The target is an acyl-CoA dehydrogenase/oxidase N-terminal domain-containing protein from Actinomycetota, possibly a single domain of it: MLPTYSEEAEKFRATVQSFLKTNLPSDWEGIGSLNPEEAYEFANTVWRPLLADNGYLAPSWPKEVGGGGLSELEQVILAEEFMKAGVPSGGSNDAFSIQMVGNTILHWGTEEQKSSFLPKIISGEHVWCQGYSEPDAGSDLGGLGCSATLDGDEWVIEGQRFGLPPDNCELDICSL

The starting design is a 64-residue minibinder: MRLRIRRSTIERVIREAIEAGNARLNRGDTLTVIGFVEVDGRLYLFQFVVDRRTLDPLAINILQ

This is the structural model for those sequences.
């Protein structure tokens, strides 16, 4: 039995436990019990939408953009219960789309940028892709569709904006 | 789209983003860094891939 936090915090734990009981099969043994293809399908097509709908996908983000608005303690409780249940905290891309791209927009973006992009990351309408190819494949520093050339004391950067085809993460090949 | 950005601006944005923890270590000793760059009064979201030791840019991508 975990140590008791405040009454309010333990009420939140019960809420998370209820969510897990309601949405997982009665014979659930954790995502590690699934083969890789099944685990991928569960995390990205079944589980991620449930997390998004309940504010658990981006638990620290404001509710106004589809986040959970959870306190630090509530985030710890959520993580503890998810670890015990053997469920992932998001889909396979969310380390990049939420943790890097989304958090950057949240902390440094304009209010218009935050309201325009963050809900779409949560919904899955936008899937941001890391556009890095290893440069020493012998060719160049750039990826497809982008280039960066140093002209004196300025970088000249040409290309199309990157990272928005929803079904084509592995096609995010624009890098130098 | 075509942007011209001072070298010193790119270097500063990369350094500030790394200091703020907006960097991810990749395989092969590079970092992926996300940051905003202001060009002509507009903010553009950039992804940089940099050499871990020198912070020299190896890739510069415009995300938005």
């Amino acid at each position: 039995m975990l140590p008791t936090y405040s009454e309010e915090a333990e009420k939140f734990r019960a809420t998370v436990q209820s969510f897990l009981k309601t949405n997982l099969p009665s014979d659930w043994e954790g995502i590690g019990s699934l083969n890789p293809e099944e685990a991928y399908e569960f995390a990205n097509t079944v589980w991620r939408p449930l997390l998004a709908d309940n504010g658990y996908l981006a638990p620290s983000w404001p509710k106004e953009v589809g986040g959970g608005g959870l306190s630090e303690l509530e985030q710890v409780i959520l993580a503890e219960e998810f670890m015990k249940a053997g469920v992932p905290s998001g889909g396979s891309n969310d380390a990049f789309s939420i943790q890097m791209v989304g958090n950057t927009i949240l902390h440094w973006g304009t209010e218009e940028q935050k309201s325009s992009f963050l809900p779409k990351i949560i919904s899955g309408e936008h899937v941001w892709c890391q556009g890095y190819s290893e440069p020493d494949a012998g060719s160049d520093l750039g990826g497809l569709g982008c280039s960066a050339t140093l002209d004196g004391d300025e970088w000249v950067i040409e290309g199309q904006r990157f990272g928005l085809p929803p079904d084509n993460c592995e096609l995010d090949i624009c890098s130098l | 789209m075509r942007l011209r950005i001072r070298r010193s601006t790119i270097e500063r944005v990369i350094r500030e983003a790394i200091e703020a923890g907006n960097a991810r270590l990749n395989r092969g000793d590079t970092l992926t860094v996300i940051g905003f760059v202001e060009v002509d009064g507009r903010l553009y979201l950039f992804q940089f891939v940099v050499d871990r030791r020198t912070l020299d840019p190896l890739a510069i991508n415009i995300l938005q």

The site comprises a helical face of the target running from Ala95 to Phe117, strands that include Trp155 and Ile157, and loops bearing Trp128, Gln130 and Phe162. Every structure and binding outcome described here comes from computation rather than experiment.

The first design makes the replacements F36M, L43K and N61R in the binder's third, fourth and fifth strands. The starting binder has no reliable placement, so the old contacts are unknown. The variant looks, in prediction, like a far better binder and becomes the incumbent, the best design so far, on which further replacements are made. Met36 lies against target Ile105 and Trp108, Lys43 hydrogen-bonds to the backbone of Trp108 and meets Thr110 and Gln113, and Arg61 rests on target Phe162. Any of these may help seat the binder.

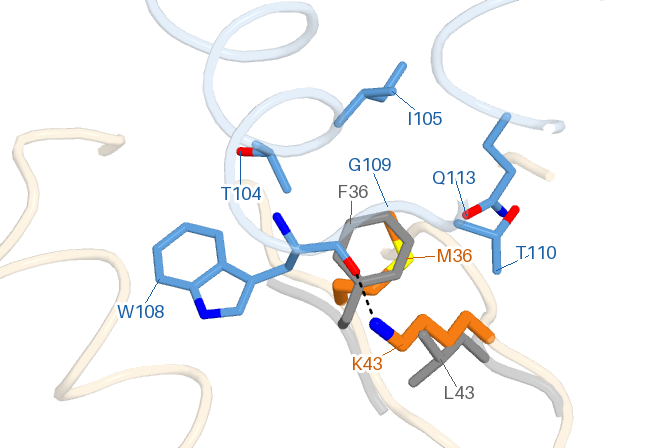
F36M and L43K near target Ile105, Trp108 and Gln113, with old side chains gray, new ones orange and target residues blue. Each close-up shows one of several predicted models, with close polar atoms joined by dashes; the description keeps to bonds found in a majority of the models.

The next design combines I5K, I34Y and R61I. Binder Ile5 pairs with the backbone of target Trp155 and touches Ile157, Ile34 covers target Phe96, Met100 and Thr104, and Arg61 meets target Phe162. Predicted affinity is far lower than the incumbent's. No dependable pose remains, perhaps because all three parts of the site are disturbed at once.

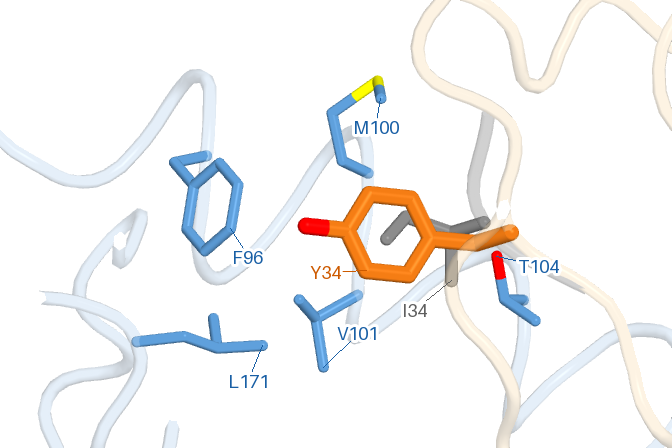
I34Y beside target Phe96, Met100 and Thr104.

L45M and F46Y alter the fourth strand, where Leu45 contacts target Thr104, Ile105 and Trp128, and Phe46 contacts target Ile157. The pair produces much looser modelled binding. Met45 keeps its partners and adds target Val101, but Tyr46 makes no consistent contact, and binder Gln64 leaves target Phe117 and Trp128. A hydroxyl may be unwelcome beside nonpolar Ile157, although the more flexible methionine could also be responsible.

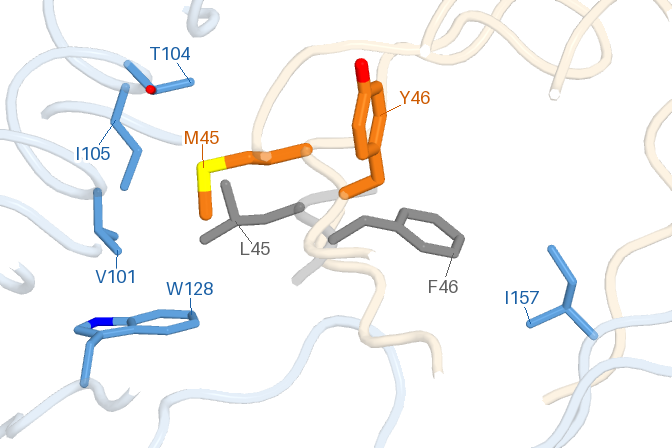
L45M and F46Y with target Ile105, Trp128 and Ile157.

R7W, K43I and F46V are then made together. Arg7, in the binder's helix, lies against target Leu150 and Asp153, while Lys43 and Phe46 engage target Trp108 and Ile157, respectively. This variant is expected to bind far less avidly than the incumbent. It cannot be placed reliably, and the removal of lysine's hydrogen-bond donor is only one possible cause.

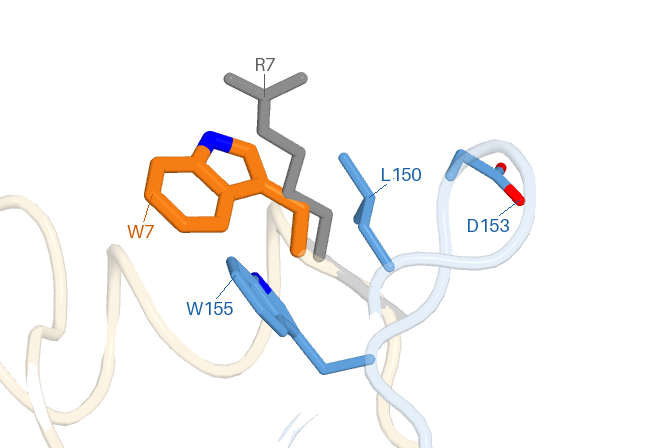
R7W near target Leu150, Asp153 and Trp155.

L3F, R7N and I62V change residues that form backbone hydrogen bonds with target Ile157, Asp153 and Phe162, respectively. The computed outcome is essentially no change, and the incumbent stays. Phe3 and Asn7 preserve their backbone bonds, and Asn7 adds a hydrogen bond to target Trp155, whereas Val62 touches only target Gly159. Main-chain pairing plausibly makes positions 3 and 7 tolerant of these side chains.

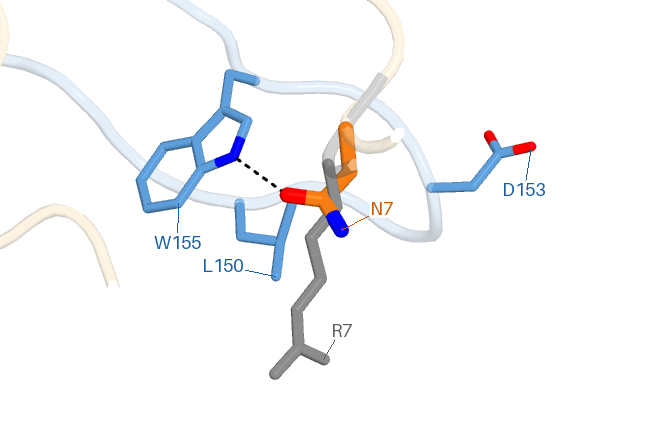
R7N near target Leu150, Asp153 and Trp155.

T32G and R61K replace a threonine hydrogen-bonded to target Gln130 and the arginine on target Phe162. In the model, the variant looks neither better nor worse than the incumbent and is not kept. Gly32 only grazes target Met100, Lys61 moves to target Cys146, and binder Asn26 also loses its bond to Gln130. These polar contacts seem dispensable here.

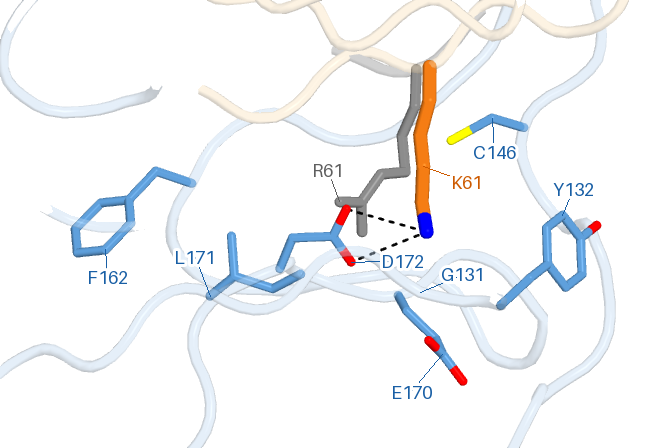
R61K among target Tyr132, Cys146 and Phe162.

Q47I alters a fourth-strand glutamine that only brushes target Gln130, Tyr132 and Asp172. Computed affinity is far lower, and the binder has no settled pose. Such faint contacts do not explain so large a loss, though a branched nonpolar side chain may suit these polar surroundings poorly.

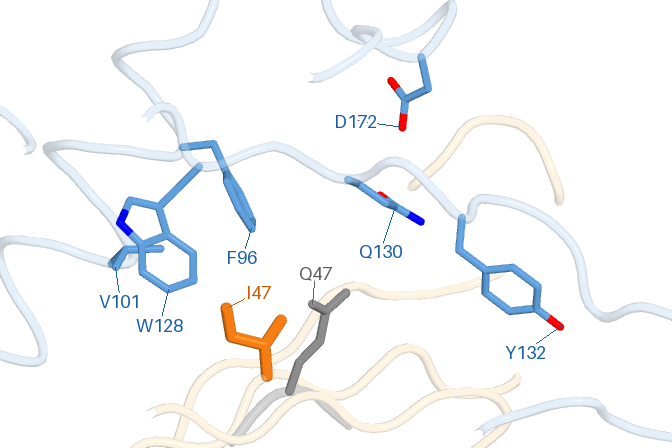
Q47I with target Gln130, Tyr132 and Asp172.

A20L and L63M act on a helix alanine against target Trp108 and a fifth-strand leucine against target Trp128. Together they produce tighter predicted binding, and both pass into the incumbent. Leu20 reaches target His107 as well as Trp108, and Met63 spans target Phe96 and Trp128. Each longer side chain probably covers more aromatic surface, but their shares of the gain cannot be separated.

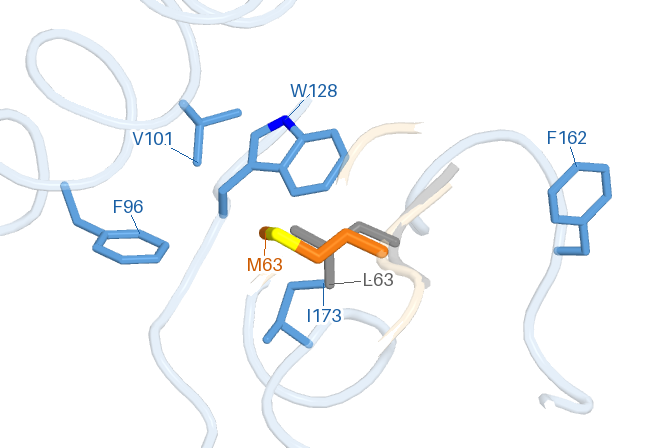
L63M beside target Phe96 and Trp128.

Another design joins T32G, M36W and R61N. In the incumbent, Thr32 bonds to target Gln130, Met36 sits on target Thr104, Ile105 and Trp108, and Arg61 lightly touches target Tyr132. The variant is predicted to bind far less avidly, and no reliable pose emerges. Since T32G was tolerated alongside R61K, the likelier causes are tryptophan's bulk or the return to asparagine at 61.

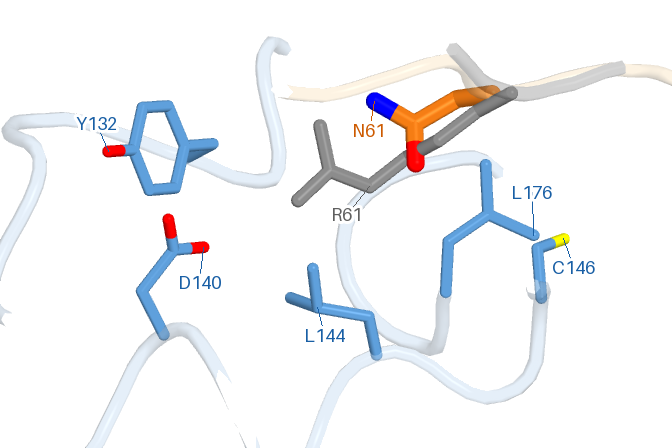
R61N, laid onto the earlier design's pose, near target Tyr132, Asp140 and Cys146.

I5V shortens the first-strand residue paired with the backbone of target Trp155. The modelled outcome is no appreciable change, so Ile5 is retained. Valine makes the same bond, as befits another β-branched residue that favors strands.

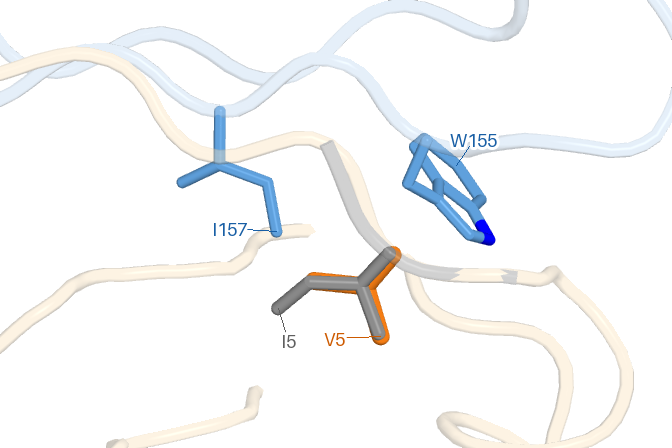
I5V beside target Trp155 and Ile157.

L20A and K43L restore two starting residues, removing the leucine on target His107 and Trp108 and the lysine bonded to the Trp108 backbone. The variant looks like a far worse binder in prediction. Ala20 has no stable contact, Leu43 touches target Gly109 but cannot make lysine's side-chain bond, and binder Met36 shifts from target Ile105 to Gly109. The hold around Trp108 appears to weaken from both sides.

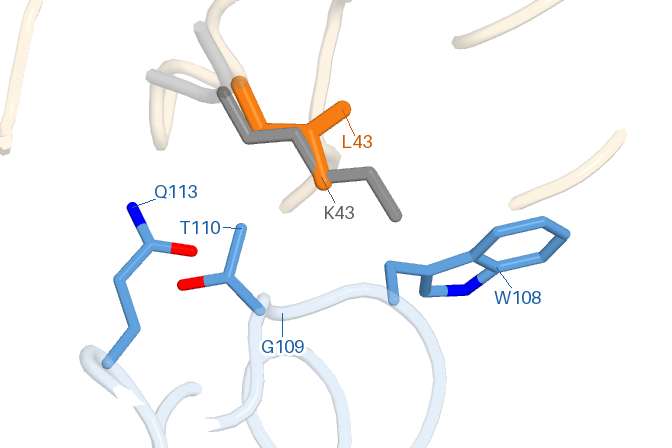
K43L with target Trp108, Gly109 and Gln113.

L20I exchanges the leucine on target His107 and Trp108 for its isomer. Predicted affinity is similar, and the incumbent stands. Isoleucine reaches the same two rings, suggesting that nonpolar bulk matters more here than the position of the branch.

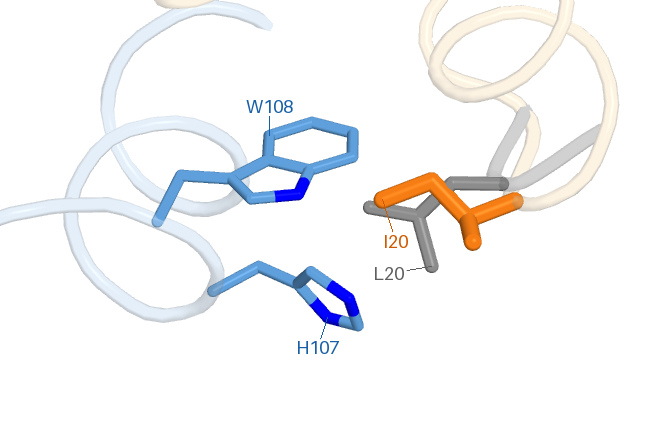
L20I against target His107 and Trp108.

M36S and Q64W replace the methionine on target Thr104, Ile105 and Trp108 and the terminal glutamine, which bonds to target Gln113 and touches Phe117. They produce looser computed binding. Ser36 retains only Trp108, while Trp64 spreads over target Gln113, Phe117, Trp128, Arg161 and Leu164 without the hydrogen bond. Lost packing at 36 may outweigh the broader terminal contact, though neither replacement is tested alone.

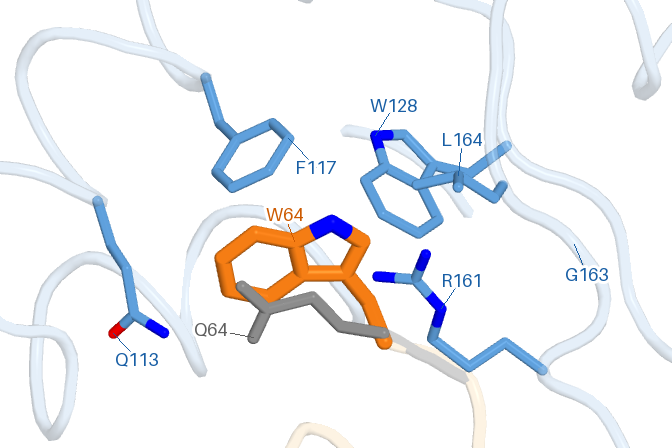
Q64W among target Gln113, Phe117, Trp128 and Arg161.

A23E, R24Q and I34Y all lie near target Met100. Binder Ala23 skims it, Arg24 covers it and Phe96 while bonding to target Gln130, and Ile34 contacts target Phe96, Met100 and Thr104. This variant is expected to bind much less avidly. Glu23 remains peripheral, Gln24 keeps only Met100, and Tyr34 adds target Val101. Crowding by tyrosine would fit both designs containing I34Y, but the lost arginine contacts or the added negative charge could also matter.

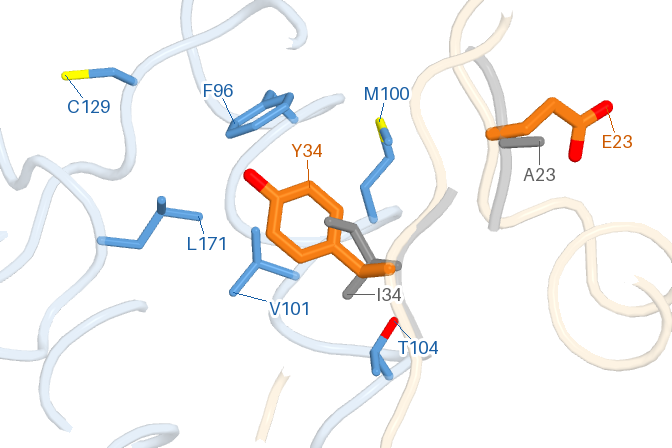
I34Y and A23E with target Phe96, Met100, Val101 and Thr104.

I34H changes only the isoleucine on target Phe96, Met100 and Thr104. The predicted outcome for engagement of the target is a large loss. His34 gives up Phe96 and touches target Val101. This patch seems to prefer a compact aliphatic side chain to a ring bearing polar atoms, in keeping with the tyrosine designs.

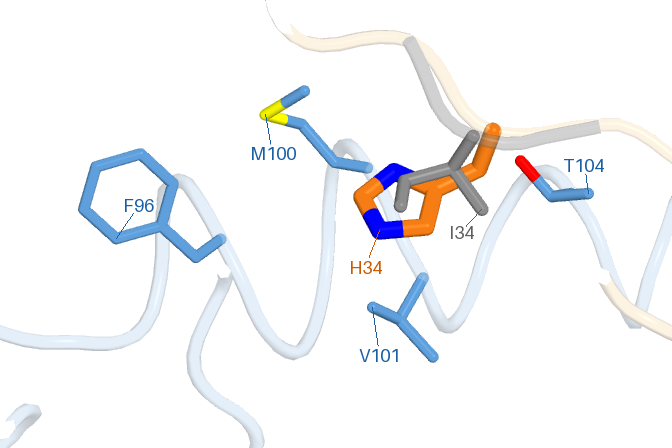
I34H beside target Phe96, Met100, Val101 and Thr104.

N22L replaces a loop asparagine that hydrogen-bonds to target Thr104. In the model, the variant looks like a better binder, and it becomes the incumbent. Leu22 lies across target Asn103, Thr104 and Trp108, and binder Met36 adds a contact with target Gly109. Burying more of this helix is probably worth more than a hydrogen bond for which water competes.

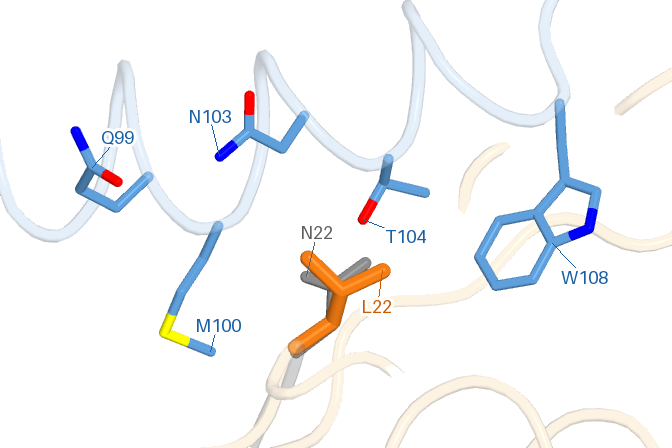
N22L against target Asn103, Thr104 and Trp108.

M1L and I34V change the first residue, paired with the backbone of target Gly159, and the isoleucine on target Phe96, Met100 and Thr104. Computed affinity is similar, and neither is adopted. Leu1 keeps its backbone bond and touches target Arg161, while Val34 preserves isoleucine's partners, supporting the inferred preference for branched aliphatic residues there.

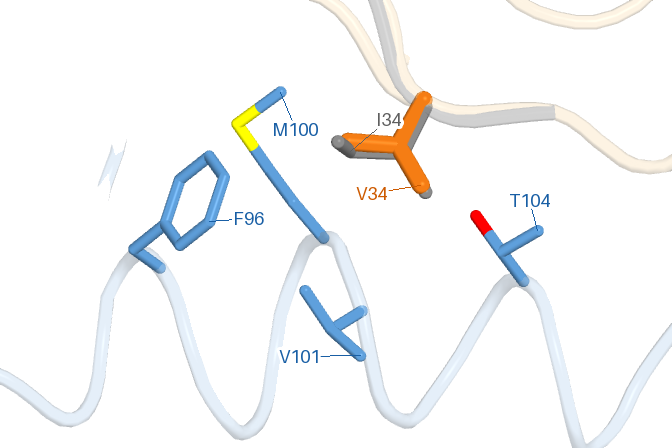
I34V beside target Phe96, Met100 and Thr104.

The best design overall, predicted to bind far better than the start, carries A20L, N22L, F36M, L43K, N61R and L63M: MRLRIRRSTIERVIREAIELGLARLNRGDTLTVIGMVEVDGRKYLFQFVVDRRTLDPLAIRIMQ

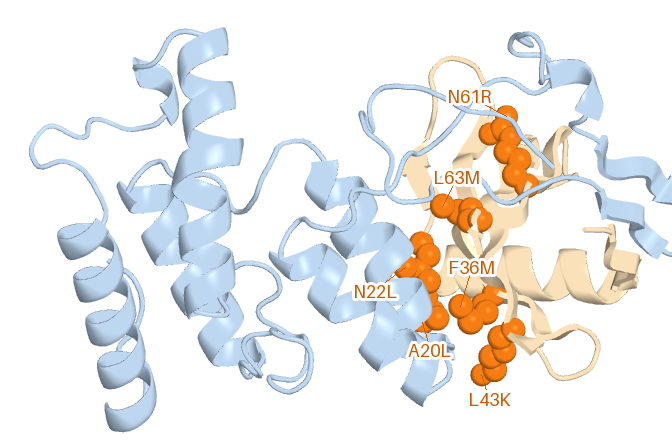
The final complex, with the target pale blue, the binder pale orange and side chains that differ from the start as orange spheres.

The predictions favor a binder that covers the target's helical face with medium-sized nonpolar side chains. Around target Thr104 and Trp108, this means leucine or isoleucine at binder position 20, leucine at 22 and 45, and methionine at 36. Isoleucine or valine at 34 and methionine at 63 extend the cover to target Phe96. Polar residues are favored where they can bond to the target's backbone, as binder Lys43, Gln47 and Arg61 do with Trp108, Gln130 and Tyr132 in the final model, and lysine also appears acceptable at 61.

Along the target's strands, binder positions 1, 3, 5 and 7 pair through the main chain and accept some variation. Binder Arg2, Arg4 and Arg6 form salt bridges with the acidic residues there, although their contribution is untested, and Phe46 rests on target Ile157. The predictions argue most directly against histidine at 34 and isoleucine at 47. With less certainty, because the replacements come in combination, they also disfavor tyrosine at 34 or 46, a very small or very large residue at 36, and a nonpolar residue at 43.